# Side-chain replacements in a minibinder against a DUF4365 protein

## The starting design and its placement

The starting design was a 74-residue minibinder, modelled against a DUF4365 domain-containing protein from Methylobacteriaceae.

Target sequence: MISENWSSVSPQQIGQIAEYIARIEFAKQGFSIYIPEVDDRGVDLLIHRDDTGYVKVQVKSLRGTGYVFMRKKHFKPAPDLALCLIVFSGPSFEMFFIPSTRWLTPCGVFRDNDYPEGISAPEYGINLSRKI

Starting binder sequence: MEVENENYRAVRHEDGDGRVSVTVWLKDDPDGFHILQPVTSAERPLERLREFAPGLDARVEAALRADLERLLRQ

Predicted complex (target, then binder):
Amino acid sequence: MISENWSSVSPQQIGQIAEYIARIEFAKQGFSIYIPEVDDRGVDLLIHRDDTGYVKVQVKSLRGTGYVFMRKKHFKPAPDLALCLIVFSGPSFEMFFIPSTRWLTPCGVFRDNDYPEGISAPEYGINLSRKI
Amino acid sequence: MEVENENYRAVRHEDGDGRVSVTVWLKDDPDGFHILQPVTSAERPLERLREFAPGLDARVEAALRADLERLLRQ
Repeated sequence: MISENWSSVSPQQIGQIAEYIARIEFAKQGFSIYIPEVDDRGVDLLIHRDDTGYVKVQVKSLRGTGYVFMRKKHFKPAPDLALCLIVFSGPSFEMFFIPSTRWLTPCGVFRDNDYPEGISAPEYGINLSRKI
Repeated sequence: MEVENENYRAVRHEDGDGRVSVTVWLKDDPDGFHILQPVTSAERPLERLREFAPGLDARVEAALRADLERLLRQ
């Protein structure tokens, strides 16, 4: 049972929980899971099933609604790279496996920001904000 | 329990407490879209699919709704 009170859990703890959830869920789907020794490229796990190729996975999480991003330096759309998004909602969660190639045609919730003013590094994102 | 065709794979999961979840894999390009738990109806998974896959063919969505409703009844 996932905790019903997320407000008492730090962002780092939430991210850690999301990574554990992703490992469990991919294992339940029959994936072999490999954990990178060094986390300097944003890849949280490598998954593989049967004789298909290996897929690099970055894990991001949200509580309810919000925005998550991946720096373009470490997240370049390719067939072997995907985002795993964990969205927490009270005592439950939703998990989304999103091929990075989705950002080759960004629209709707999928964002592509270069920040030409230099106020931030270029990024791809997902915006699950409430519609105003 | 699961349903698989050329457009998607949908799988029902149930834990020891009777809580039900579903996993949906889309086979579109790009593929690999996935919704989990817990669910009591097809509405929440479909709301998320419309949000993340707004170009999903309406006939595929209708078939998926019917399959999800069937999976959730079991």

No binding was measured for this work, and every structure and outcome is a computed prediction.

The binder's fourth strand lay along a target strand, with binder residues His34, Ile35 and Leu36 covering target residues Met95 to Phe97 and reaching Glu25 and Gln29 in a nearby helix. From the binder's first helix, Arg44 and Arg48 formed salt bridges with target Glu94, while Phe52 rested on a hydrophobic patch of target Phe96, Ile98, Val109, Phe110 and Leu128. Binder Trp25 leaned against target Phe31 and Phe97.

Each mutant was built on, and compared with, the best design so far, called the baseline. All replacements were in the binder.

## The fourth strand and first helix

The first mutant combined Phe33 to Glu, Leu36 to Gly and Gln37 to Tyr, and came out behind in the prediction. Leu36 had lain against target Glu25 and Met95, whereas glycine kept no lasting contact. The binder took up a different pose, with Tyr37 on target Pro11 and Glu33 grazing target Arg71. Stripping two hydrophobic side chains from this strand may have undermined the original placement, although no single replacement could be blamed.

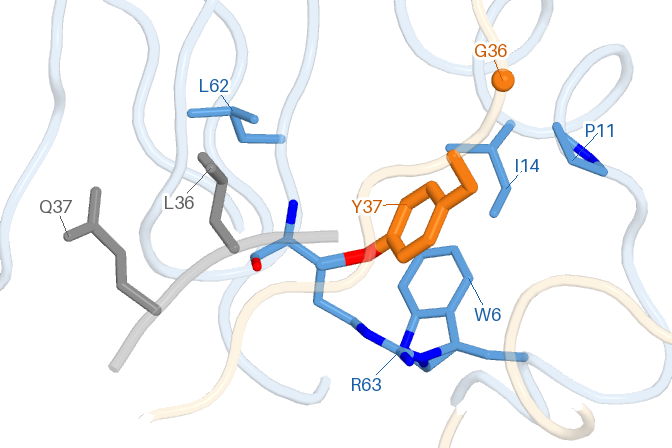
Gln37 to Tyr and Leu36 to Gly near target Trp6, Pro11 and Ile14, with the old binder laid onto the new pose (old side chains gray, new ones orange, target residues blue). Each close-up shows one of several predicted models, with close polar atoms joined by dashes; some don't hold up in repeat predictions, and the text doesn't count them.

Asp31 to Gln, Arg48 to Lys and Phe52 to Tyr together ranked far lower. The mutant could not be placed reliably, so its contacts were unknown. Loop residue Asp31 had only brushed target Pro99, but Arg48 and Phe52 had both made substantial contacts around target Phe96. Lysine keeps arginine's charge without its flat guanidinium group, and tyrosine adds a polar hydroxyl, so even these conservative changes could have disturbed the fit.

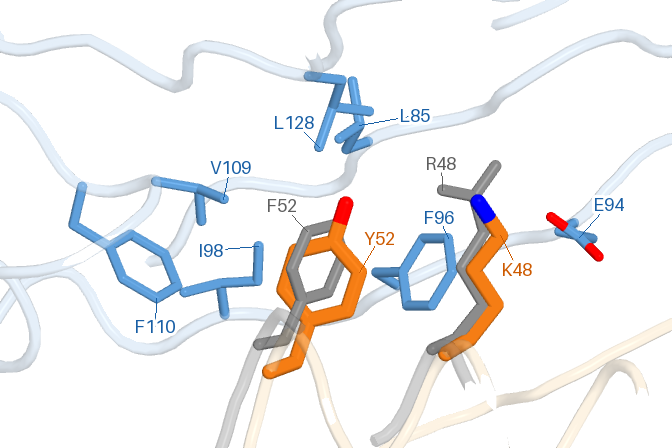
Phe52 to Tyr and Arg48 to Lys, shown with target Glu94, Phe96, Ile98 and Leu128.

Phe52 to Asn, made alone, was predicted to weaken binding greatly. No dependable pose was found. A small polar amide presumably could not cover the hydrophobic patch around target Phe96, Ile98 and Leu128 as the phenyl ring had, and this mutant tied a large loss directly to position 52.

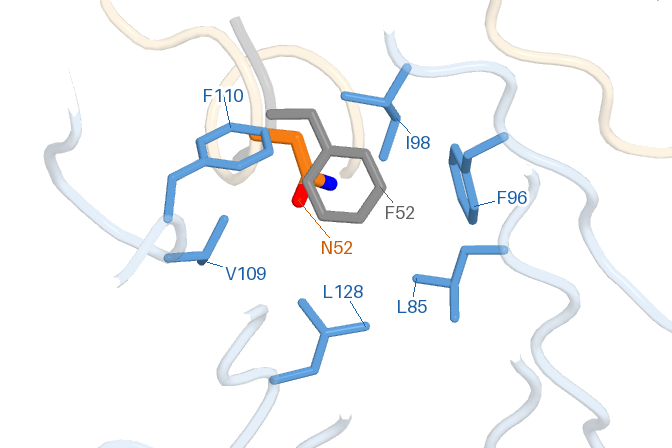
Phe52 to Asn, laid onto the earlier design's pose, among target Phe96, Ile98, Phe110 and Leu128.

Pairing Asp31 to Asn with Arg48 to Trp gave a mutant that was inferior by the score. Asn31 reached target Thr101. Trp48 spread over target Val87, Glu94, Phe96, Leu128 and Ile132, with a hydrogen bond to Glu94 in place of the salt bridge. However, the pose shifted: binder Trp25 left target Phe97, Leu36 left Glu25, and Phe52 left Leu128. The bulky indole may have won its contacts at the expense of the rest of the interface.

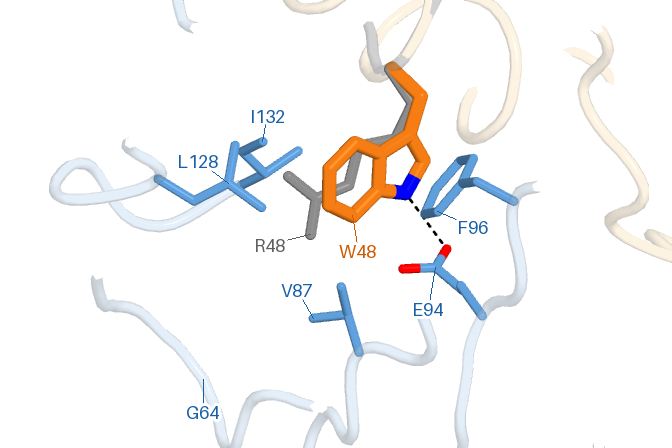
Arg48 to Trp beside target Val87, Glu94, Phe96, Leu128 and Ile132.

The combination of Arg9 to Pro, Leu36 to Val and Glu51 to Arg was expected to reduce affinity. Arg9, in the second strand, had sat near the like-charged target Arg49, and proline made no persistent contact. Val36 still touched target Glu25 and formed a backbone hydrogen bond with Met95, but no longer packed against that residue. Arg51, like the glutamate before it, only skimmed the surface near target Leu128. The shorter side chain at 36 may have contributed, as may the proline, which lacks the backbone NH used in strand pairing.

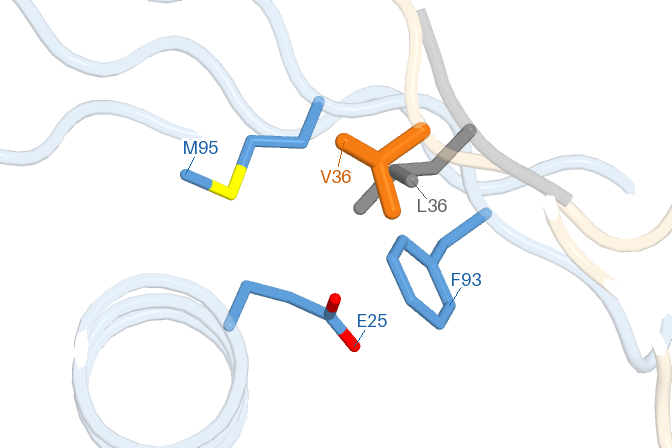
Leu36 to Val next to target Glu25, Phe93 and Met95.

Leu36 to Ala with Phe52 to Tyr ranked lower. Ala36 hydrogen-bonded to the backbone of target Met95 but lost leucine's side-chain contacts. Tyr52 stayed on target Phe96 and Phe110 and gained a backbone hydrogen bond to Arg102, while giving up close contact with Ile98, Val109 and Leu128. Binder Pro30 also reached target Thr101. The lost hydrophobic packing probably outweighed these gains, though the mutant showed that tyrosine at 52 could still be docked.

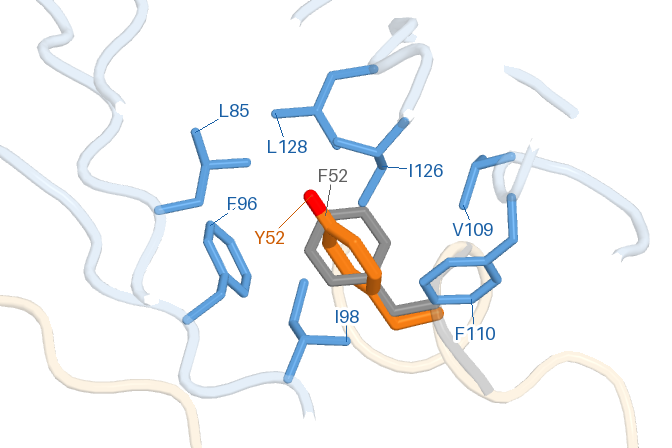
Phe52 to Tyr in the target patch that includes Phe96, Ile98, Phe110 and Leu128.

## The second strand

Arg9 to Lys left the predicted affinity essentially unchanged. Lysine made no consistent target contact, which removed the close approach to target Arg49, and binder His13 lost its hydrogen bond to target Gln29. Either both interactions mattered little or their effects cancelled.

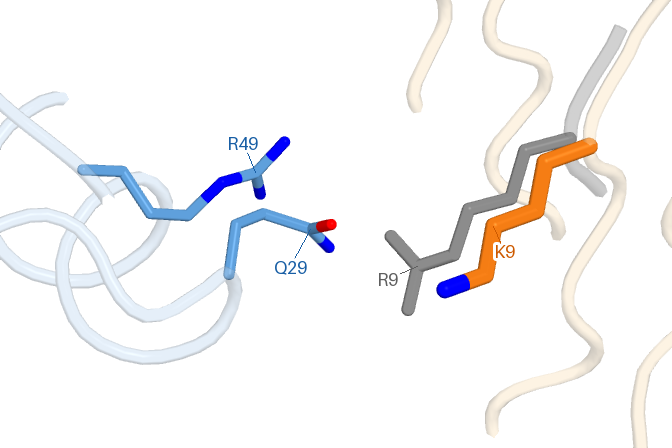
Arg9 to Lys, with target Gln29 and Arg49.

## The faces around target Glu94 and Phe96

A mutant carrying Arg44 to Ile and Phe52 to Val came out far behind in the prediction, and its placement was uncertain. Isoleucine could not reproduce the salt bridge from Arg44 to target Glu94. Valine, though hydrophobic, was probably too short to span the patch beneath Phe52. The two effects were not separated.

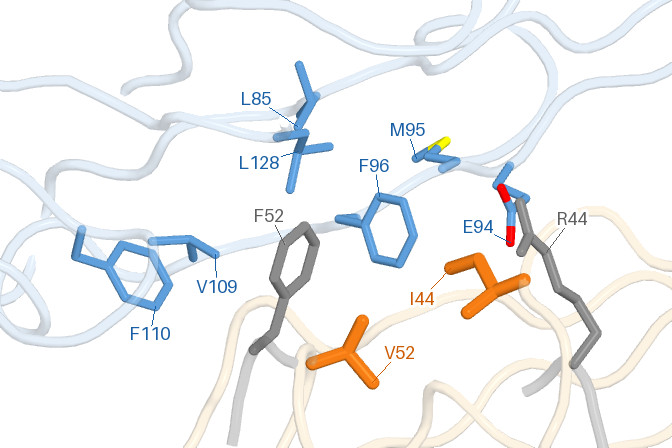
Phe52 to Val and Arg44 to Ile, laid onto the earlier design's pose, near target Glu94, Phe96 and Leu128.

Gly32 to Val plus Leu36 to Pro was predicted to weaken binding. Val32, like the loop glycine it replaced, barely reached the target. Pro36 left target Glu25 and Met95 and only grazed Phe93 and Glu94. Binder Gln37 gained a backbone hydrogen bond to target Ser92 and Phe52 gained Leu85, but Ile35 lost Phe96 and Pro38 lost its packing on Ser92. Proline may have distorted the strand where it met the target.

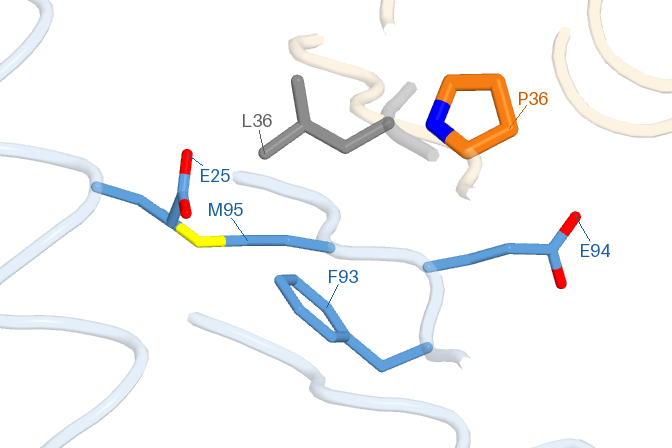
Leu36 to Pro alongside target Glu25, Phe93, Glu94 and Met95.

His34 to Met, Gln37 to Tyr and Leu56 to Val together came out ahead in the prediction. His34 had faced target Gln29, Met95 and Phe97, whereas Met34 lay on Phe96, and binder Phe33 now engaged Phe97. Tyr37 formed a backbone-to-backbone hydrogen bond with target Phe93, which Gln37 had scarcely touched. Position 56 stayed off the interface, and the bond from binder His13 to target Gln29 was lost. The pattern suggested that the strand had slipped into a register that better matched hydrophobic side chains to the target's phenylalanines. All three replacements entered the baseline, with no way to divide the credit.

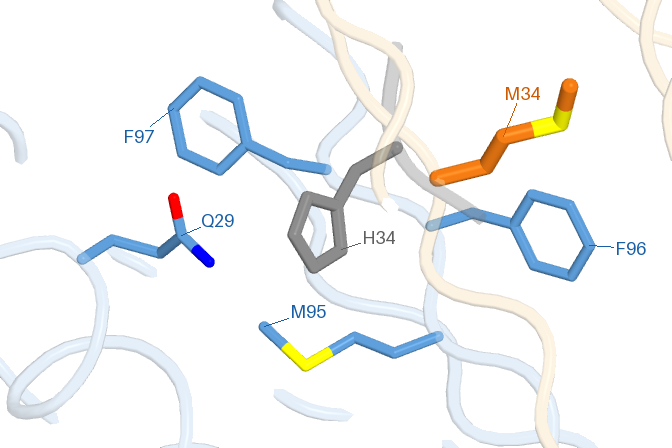
His34 to Met, shown with target Gln29, Met95, Phe96 and Phe97.

Leu26 to Ile with Arg48 to Glu was far inferior by the score, and gave no trustworthy pose. Leu26, in the third strand, had made no regular target contact. Arg48 had paired with target Glu94 and rested on Phe96, so the charge reversal would have put two acids side by side. That repulsion was the likelier cause, although an effect of Ile26 on the fold was not excluded.

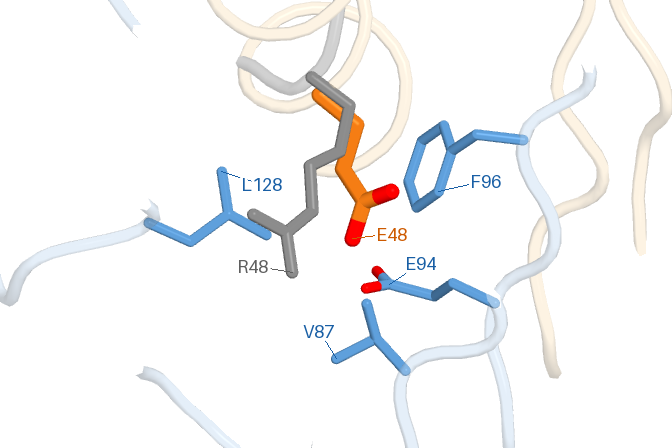
Arg48 to Glu, laid onto the earlier design's pose, near target Val87, Glu94, Phe96 and Leu128.

Met34 to Glu together with Tyr37 to Lys was expected to reduce affinity sharply. Glu34 abandoned target Phe96 and only brushed Phe97. Lys37 touched target Phe93 without the backbone bond, and formed a salt bridge with Glu25 while approaching the like-charged Lys28. Binder Trp25 also lost target Phe31. The new ion pair apparently did not compensate for lost hydrophobic contact and strand pairing.

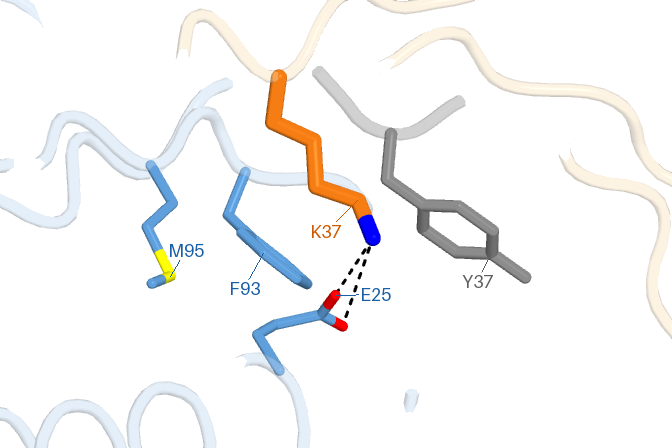
Tyr37 to Lys near target Glu25, Phe93 and Met95, with the old binder laid onto the new pose.

## The rim near target Gln29 and Arg102

His13 to Glu, a single replacement in the second strand, ranked higher and was carried forward. The histidine had by then only grazed target Gln29, and the glutamate made similarly slight contact with Lys28. Binder Trp25 gained packing against target Gln29, while Phe52 lost Val109. Attraction toward Lys28 was possible, but no salt bridge appeared, and the contacts did not clearly explain the gain.

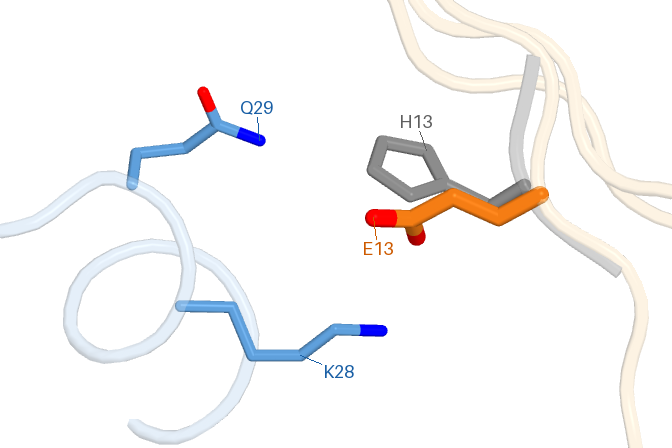
His13 to Glu beside target Lys28 and Gln29.

Glu14 to Arg with Asp31 to Gly was predicted to strengthen binding. Neither residue at position 14 held a target contact. Asp31 had skimmed target Pro99, whereas Gly31 made a backbone hydrogen bond to Arg102. Binder Phe52 gained a backbone bond to the same arginine, and Leu36 gained target Phe96, although Tyr37 lost its packing on Phe93 and Phe52 lost Phe110. Glycine's flexibility may have let the loop settle closer, but it was not tested alone. Both replacements joined the baseline.

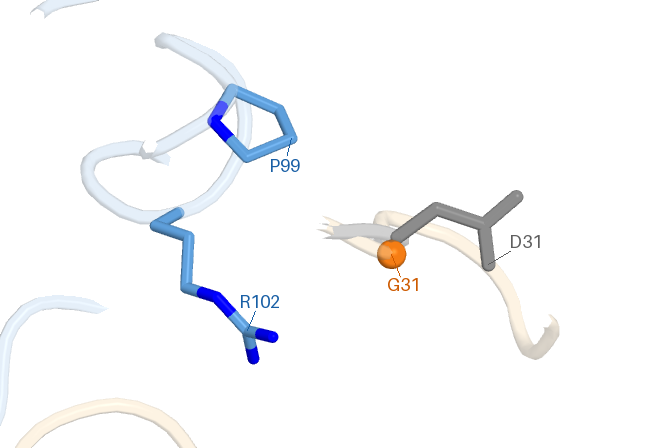
Asp31 to Gly near target Pro99 and Arg102.

## The fourth strand and its flanking loops

The mutant with Phe33 to Met, Ile35 to Lys and Pro38 to Gln was inferior by the score. Met33 kept target Met95 and Phe97, including the backbone bond to Phe97, but no longer reached Phe26. Lys35 retained the backbone bond to target Met95 and added a salt bridge with Glu25, while losing isoleucine's packing on Met95. Gln38 loosened the contact with target Ser92. Binder Tyr37 gained a hydrogen bond to target Glu25 and packed on Phe93 but lost its backbone bond there, Leu36 left Phe96, and Phe52 regained Val109. Again, a salt bridge to Glu25 seemed a poor exchange for packing and strand pairing.

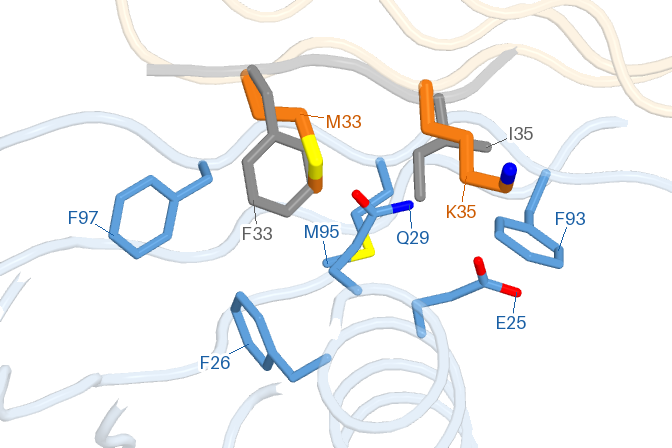
Phe33 to Met and Ile35 to Lys, with target Glu25, Phe26, Met95 and Phe97.

Glu13 to Arg, Pro30 to Glu and Glu51 to Gln together ranked about level with the baseline and were not kept. Arg13 grazed target Gln29, where the glutamate had lacked any stable contact. Glu30 kept target Arg102 and traded Pro99 for Thr101, and Gln51 settled against Val109. Binder Asp28 gained a salt bridge with target Arg102, but the hydrogen bonds from Trp25 to Gln29 and from Phe52 to Arg102 disappeared. These peripheral gains and losses may have balanced.

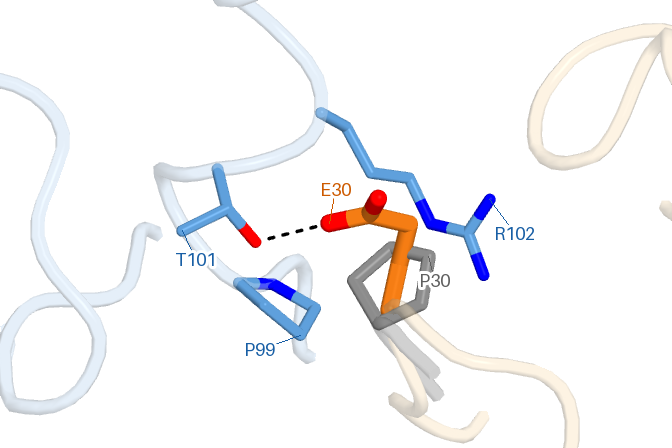
Pro30 to Glu near target Pro99, Thr101 and Arg102.

## The complete interface

The best design carried His13 to Glu, Glu14 to Arg, Asp31 to Gly, His34 to Met, Gln37 to Tyr and Leu56 to Val. It ranked far higher than the starting design, and its interface was predicted with confidence.

Final binder sequence: MEVENENYRAVRERDGDGRVSVTVWLKDDPGGFMILYPVTSAERPLERLREFAPGVDARVEAALRADLERLLRQ

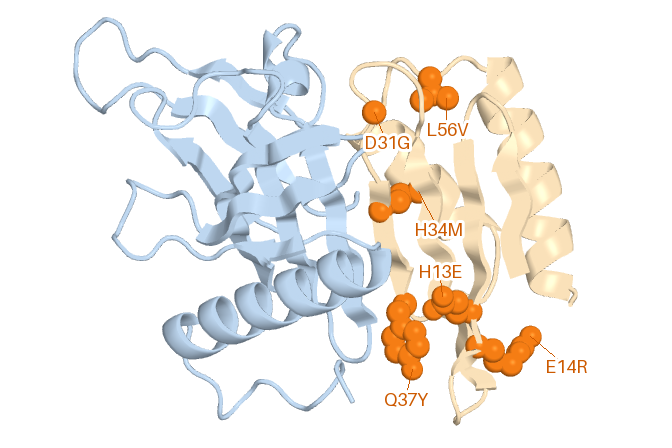
The whole final complex, with the target pale blue, the binder pale orange and side chains that differ from the start shown as orange spheres.

The predictions favored a binder strand paired with the target's own, through backbone bonds from binder Phe33, Ile35 and Tyr37 to target Phe97, Met95 and Phe93. Hydrophobic side chains suited both faces, with binder Phe33 and Ile35 against target Met95, and Met34 and Leu36 against Phe96. On the helix, they favored phenylalanine at 52, covering target Leu85, Phe96, Ile98, Ile126 and Leu128, and arginines at 44 and 48 facing Glu94. At the rim, the preferred design had binder Trp25 against target Gln29, Phe31 and Arg49, and a glycine at 31 whose backbone reached Arg102.

The predictions most directly disfavored a small polar residue at binder position 52. Evidence from combined replacements also argued against tyrosine or valine there, against replacing either arginine, against small residues or proline at 36, and against charged side chains along the paired strand, even those that formed a salt bridge with target Glu25.